User: The target is a PhoU family transcriptional regulator from Campylobacterales, and the starting design is a 64-residue minibinder.

Target: MLPRYENKLNEIRTQLSHLVASIISANGETLKAFESNQNDLYESARAHLKGIQADANSIDNEVIKTLALYGPEAEELRLLVAFLKMTNELDRVGENMKKYNNRIQELCRSECDITIMTPSIIQLQKTTLNALVYIHNYLESMTTSDAEELFRKVSVEESKNDDLFSIIEKDLLNLISESHELSADYVKVLSTLRKLERTGDRTVNIAALLLYAQQGGELNFHA

Starting binder: DDDDDDDDDDDDDRRDRERRKKLLVKLLKVLLPYLIRMIEEGADPKRIMSRKKEIIPVIEFFAR

Modelled complex:
Amino acid sequence: MLPRYENKLNEIRTQLSHLVASIISANGETLKAFESNQNDLYESARAHLKGIQADANSIDNEVIKTLALYGPEAEELRLLVAFLKMTNELDRVGENMKKYNNRIQELCRSECDITIMTPSIIQLQKTTLNALVYIHNYLESMTTSDAEELFRKVSVEESKNDDLFSIIEKDLLNLISESHELSADYVKVLSTLRKLERTGDRTVNIAALLLYAQQGGELNFHA
Amino acid sequence: DDDDDDDDDDDDDRRDRERRKKLLVKLLKVLLPYLIRMIEEGADPKRIMSRKKEIIPVIEFFAR
Repeated sequence: MLPRYENKLNEIRTQLSHLVASIISANGETLKAFESNQNDLYESARAHLKGIQADANSIDNEVIKTLALYGPEAEELRLLVAFLKMTNELDRVGENMKKYNNRIQELCRSECDITIMTPSIIQLQKTTLNALVYIHNYLESMTTSDAEELFRKVSVEESKNDDLFSIIEKDLLNLISESHELSADYVKVLSTLRKLERTGDRTVNIAALLLYAQQGGELNFHA
Repeated sequence: DDDDDDDDDDDDDRRDRERRKKLLVKLLKVLLPYLIRMIEEGADPKRIMSRKKEIIPVIEFFAR
């Protein structure tokens, strides 16, 4: 393999790692804003998400240029395809985090009391943060890391995410059935927290892509 | 305000389809000429079929 080809693959991997790090910063600072009830922290958390779509598009273009210059070799094709799919997943994760951040800020300022759900919301958000951190750590040490271990760790966090969301959903549906006055607010809480559930699903897709890149096999995703 | 309704999942699906279509076009513009060049340069038919088997699933994935 040409040194310039290997260098290009590492540059793209680094750009992806920086994209994930930006989302981790937004996620972590949103959690801190929620835990501390500090309204000012929501805006600074959202700032980390600026330019994610443009960065994802730039990575896509670099992948296509790399394929055009060096051609598709089996292992490099898998890696570059995984990277193209990851930019789509990360763009959607960034958008979900932006929507979650904005909506949870609004809910915390409203008359809707979500205090009873606060511990569950904190744990739900932590599952998405943990999965992203595992992905980032894998990208930082990809040549020495085990993609099966990454997939297992991310899948555990997604399973926790699903369980927590299921519990919160049942509680919210009960609250909706008991109060006509607050039912729209509780529907908005449910819709907001579904952004975190969707993020969990996408982190599993990303881990599966990295597993595909390392081992080959079929490209399969949950929608 | 985009936050006012529950169309987020439909917008997300449409956004994903549009992104996949754009990537599919870009991939075809690179991968198909690569296969054509292999044929023109007289590559072993088994190598051509091997590359086809690697490329087809990628195209199918982005075409979904």

How does the binder sit?

Reply: All structures and binding effects here are computed, so however plausible, they remain unmeasured. Along binder helix 1, D12 and D16 form salt bridges with a basic target patch of R92, K99 and R202, while R19 pairs with target D60. Further on, L27 and V30 cover the target's hydrophobic I64, L67, A68 and L84. Helix 2 sets V58, F61 and F62 around target V81 and K85.

User: What does D16E/K26R/Y34N do?

Reply: It is predicted to stabilize the complex, and becomes the parent for further changes. The longer E16 keeps its salt bridges and reaches target N88 with a hydrogen bond. R26 retains the lysine's contacts, and N34 touches target P72 but leaves G71. Glutamate's reach may contribute, though no change is tested alone.

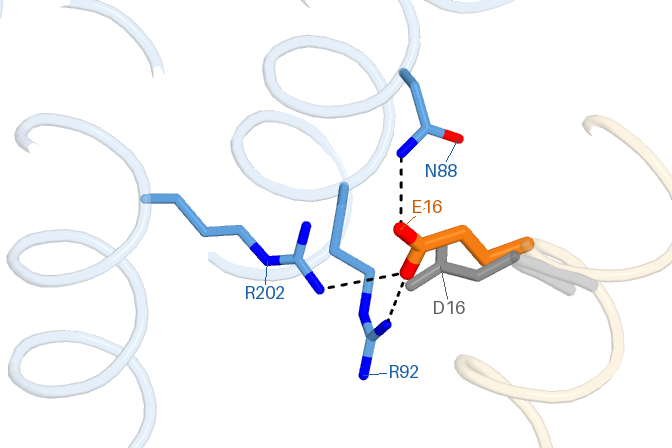
D16E beside target N88, R92 and R202, with the old side chain gray, the new one orange and target residues blue. Dashes in these pictures mark polar contacts in a single prediction; some don't hold up in repeat predictions, and the text doesn't count them.

User: And D5P/L23W?

Reply: Predicted affinity decreases, so the parent stays. P5 gives up salt bridges to target R194 and R198, and proline can disturb a helix. W23 adds contact with target I64 and L84, but binder R19 loses its hydrogen bond to target T87. Either change could be responsible.

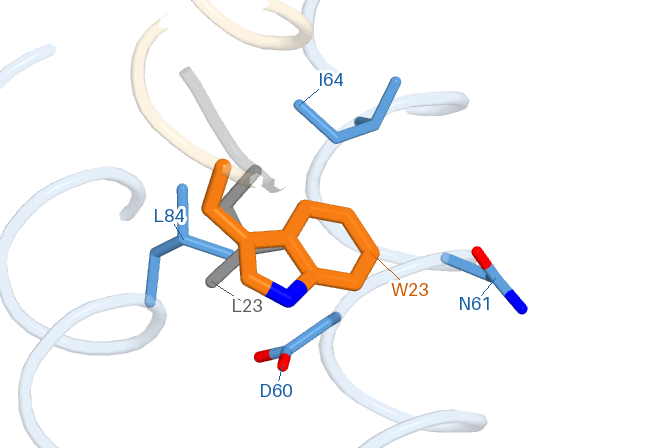
L23W with target D60, N61, I64 and L84.

User: What about D3E/R19H/L23N?

Reply: This is computed to be highly unfavorable, with no reliable placement of the binder. In the parent, D3 only grazes the target, whereas R19 and L23 both meet target D60. Histidine lacks arginine's reach and dependable charge, and asparagine lacks leucine's nonpolar surface, making these the likelier causes.

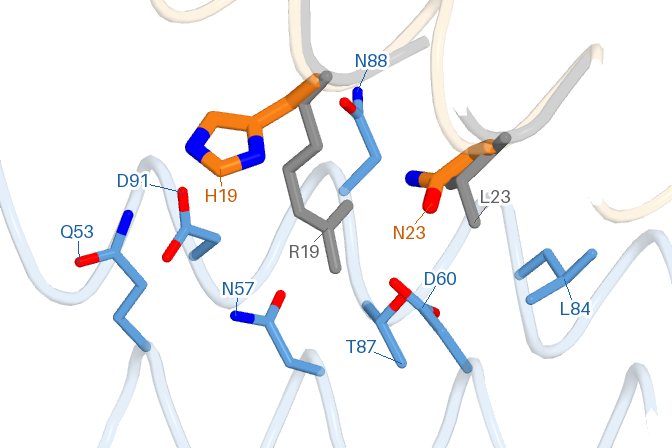
R19H/L23N overlaid on the parent's pose, near target D60, L84 and T87.

User: How does L31K/F61Q fare?

Reply: It is expected to reduce affinity sharply. The parent's L31 rests against target P72 and L77, and its F61 against target K85 and F221. Polar replacements probably weaken this packing, but the new binding arrangement is too uncertain to tell.

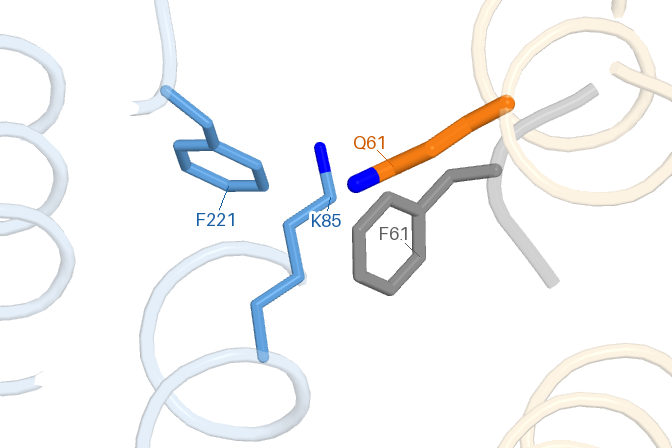
F61Q overlaid on the parent's pose, beside target K85 and F221.

User: And R19Q/R51K?

Reply: Predicted affinity decreases steeply, and no trustworthy pose emerges. Neutral glutamine cannot reproduce R19's salt bridge to target D60, while lysine may miss R51's hydrogen bond to the backbone of target P72.

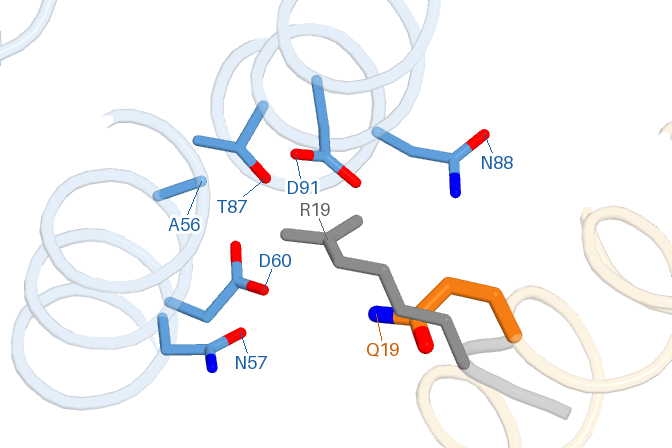
R19Q among target N57, D60, T87 and N88.

User: What happens with E16D/R19M?

Reply: The pair is expected to hurt. D16 keeps the salt bridges but loses the hydrogen bond to target N88. M19 leans on N88 instead of bonding to target D60 and T87. The binder also shifts, separating its D8 from target K99 and R103.

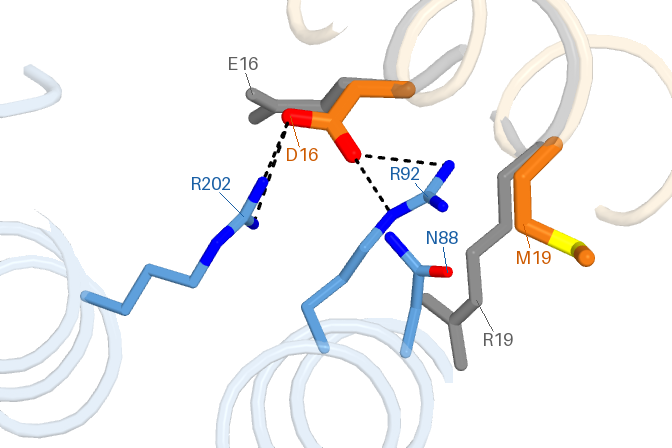
E16D/R19M near target N88, R92 and R202, with the parent overlaid on the new pose.

User: What about D12W/R26S?

Reply: It is predicted to destabilize the complex. W12 lies against target R92 and E95 but forfeits the salt bridges to R92 and K99. The short S26 still touches target I64 without bonding to N61, and the pose moves. Added bulk apparently fails to repay the lost polar contacts.

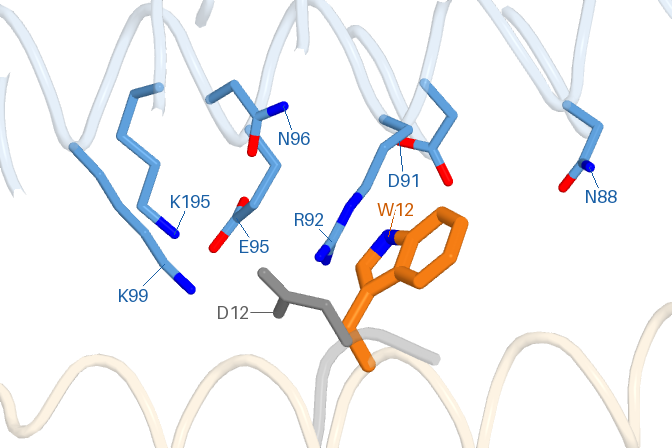
D12W with target R92, E95 and K99.

User: And D1S/F61W?

Reply: This design is expected to enhance affinity and becomes the parent. S1 has no lasting contact, shedding both a salt bridge to target K188 and a likely repulsion from E106. W61 stays on target K85 and trades F221 for N88. The gain could come from either change.

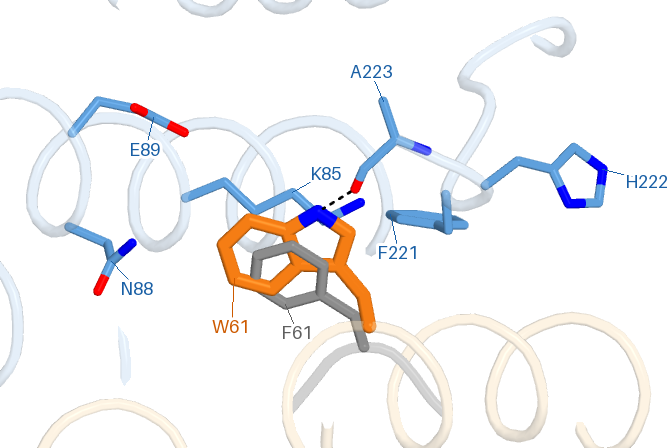
F61W near target K85, N88 and F221.

User: How does L23A/R64L do?

Reply: It is predicted to destabilize the complex greatly, leaving the binder's position uncertain. R64 has no regular partner in the parent, so suspicion falls on A23, which is probably too small to replace leucine against target D60.

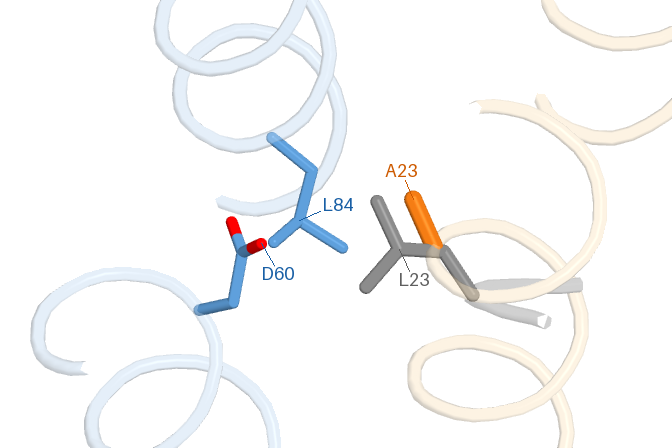
L23A overlaid on the parent's pose, beside target D60 and L84.

User: What about W61F/R64Q?

Reply: That is computed to be unfavorable. F61 returns from target N88 to F221 while keeping K85, and the previously free position 64 brushes target F221 and H222. Binder L31 also loses contact with target L77.

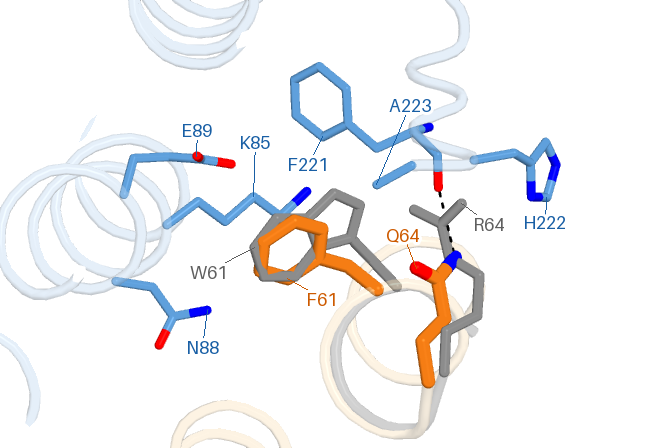
W61F/R64Q with target K85, N88, F221 and H222.

User: And E16L/R64I?

Reply: Predicted affinity decreases. L16 touches target D91 and R92 but cannot make glutamate's salt bridges to R92 and R202 or its hydrogen bond to N88. Position 64 still has no lasting contact, so the missing acid is the likelier cause.

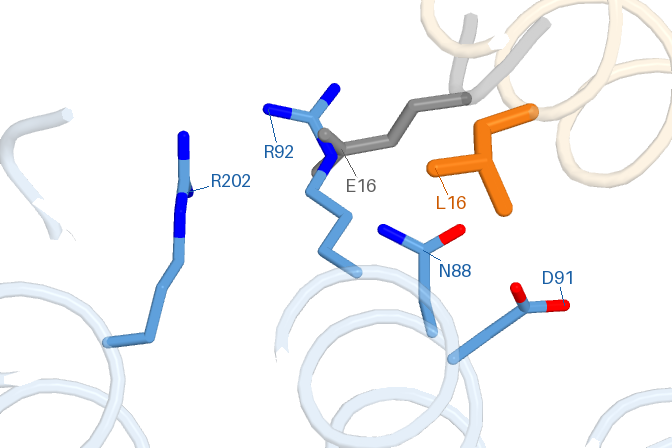
E16L among target N88, D91, R92 and R202.

User: What does L27N/E54G do?

Reply: It is expected to hurt badly, and yields no dependable pose. The parent's L27 covers target I64 and L84, a poor setting for a polar amide. Glycine removes the side chain lying against target A74 and L77, and may also loosen helix 2.

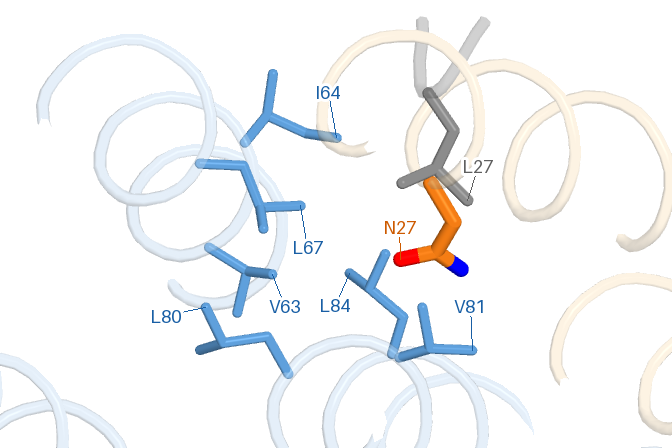
L27N overlaid on the parent's pose, near target I64, V81 and L84.

User: And R47Y/W61F/R64Q?

Reply: Together they are expected to reduce affinity. Position 47 exchanges a glancing contact with target E73 for one with P72, and Q64 finds no steady partner. F61 keeps target K85 but lacks tryptophan's contact with N88.

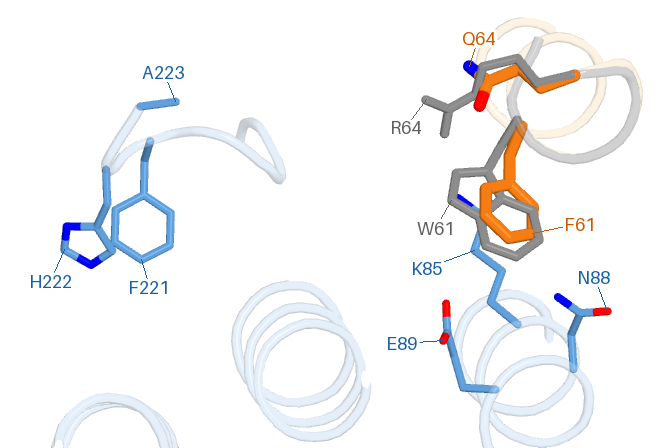
W61F/R64Q beside target K85, N88 and F221.

User: How about P57S/W61F?

Reply: Predicted affinity increases, making this the parent. S57 grazes target Y212, where proline had no lasting contact. F61 now nestles among target V81, A82, K85, L209 and Y212, with a backbone hydrogen bond to K85. Binder R19 gains hydrogen bonds to target N57 and N88, while binder E16 lets go of N88. Since the other W61F designs fare worse, removing proline may let helix 2 seat the ring better, although those designs also carry R64Q.

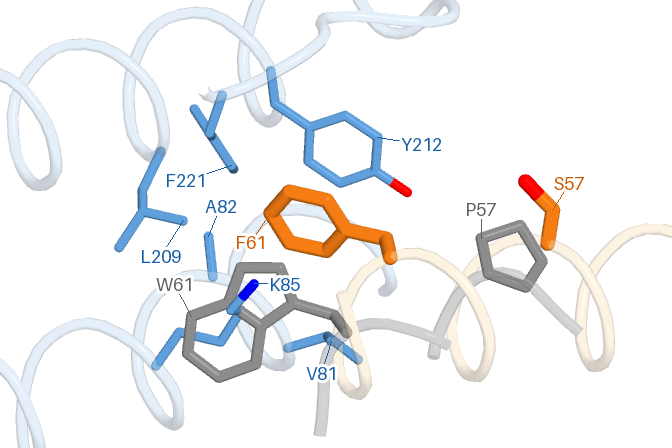
P57S/W61F near target V81, K85, L209 and Y212, with the parent overlaid on the new pose.

User: What about D6P/R47Y?

Reply: This is computed to be unfavorable. Neither position holds the target before or after. Binder F61 loses target A82, but other contacts form, so the interface offers no clear explanation.

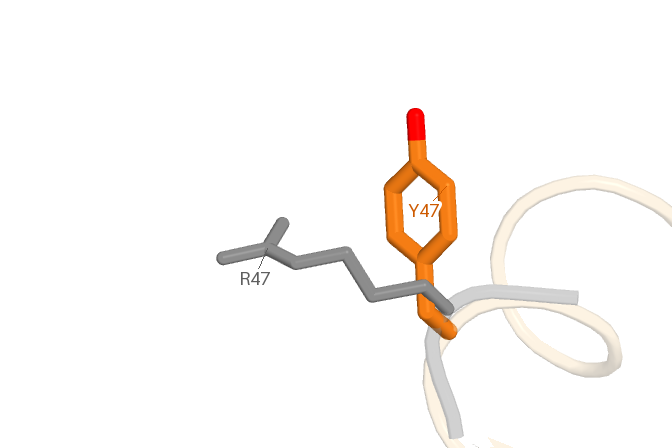
R47Y, with no target residue near enough to draw.

User: And D6P/D12A?

Reply: Predicted affinity is essentially unchanged, and the parent stays. Position 6 remains without a partner. A12 still touches target R92, losing both the salt bridge to K99 and the like-charge approach to E95, effects that may cancel.

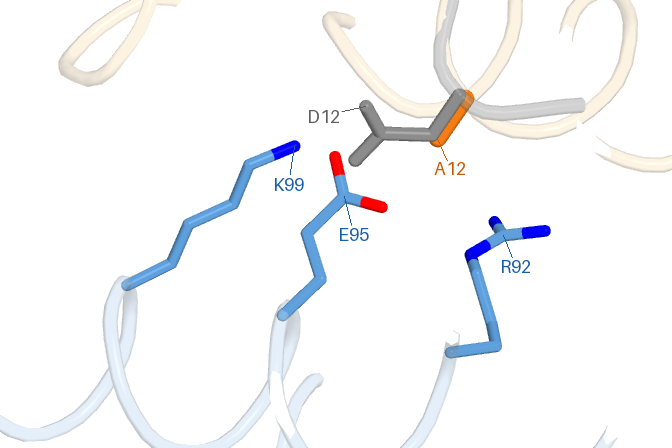
D12A beside target R92, E95 and K99.

User: What does D12A/R20K/K53A do?

Reply: It is predicted to destabilize the complex severely, with no reliable pose. D12A is tolerated alongside D6P, which points toward the other changes or the combination. Yet the parent's R20 only skims target N88 and its K53 has no steady partner, so the contacts do not explain the loss.

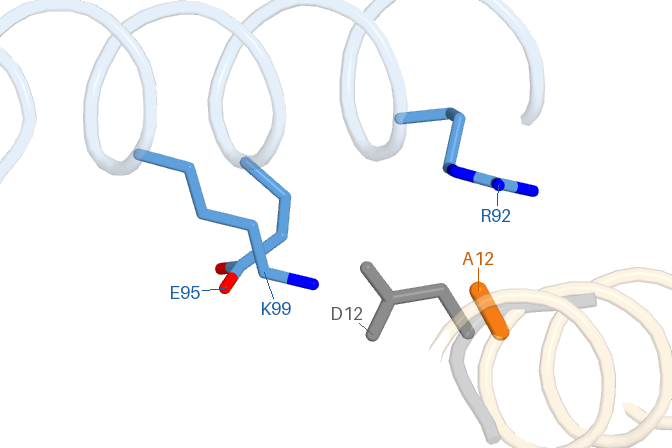
D12A overlaid on the parent's pose, near target R92, E95 and K99.

User: Which design is best overall?

Reply: The one carrying D1S/D16E/K26R/Y34N/P57S, with position 61 back at phenylalanine. It is computed to be far more favorable than the start, and its interface is modelled with confidence.

Final binder: SDDDDDDDDDDDDRRERERRKKLLVRLLKVLLPNLIRMIEEGADPKRIMSRKKEIISVIEFFAR

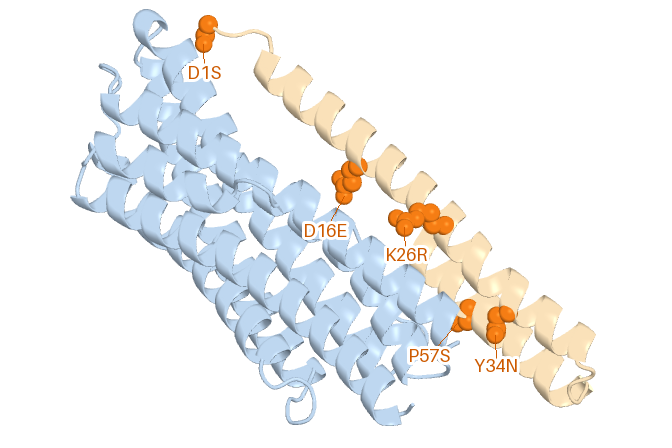
The final complex, with the target pale blue, the binder pale orange and side chains that differ from the start as orange spheres.

User: What does this target want from a binder?

Reply: The changes come in groups, so individual roles are inferred. On binder helix 1, the predictions favor glutamate at 16 facing target R92 and R202, and arginine at 19 bonding to target D60, N57, T87 and N88. They also favor leucines at 23 and 27 for packing, and a long hydrogen-bond donor at 26 for target N61. The acid at 12 appears less essential.

On helix 2, they favor hydrophobic V58, F61 and F62 around target V81, with serine rather than proline at 57 accompanying F61. Binder R51 and E54 hold the target loop from P72 to A74. The predictions argue against replacing R19, removing the charge at 16, shrinking or enlarging L23, or putting polar side chains at the hydrophobic contacts.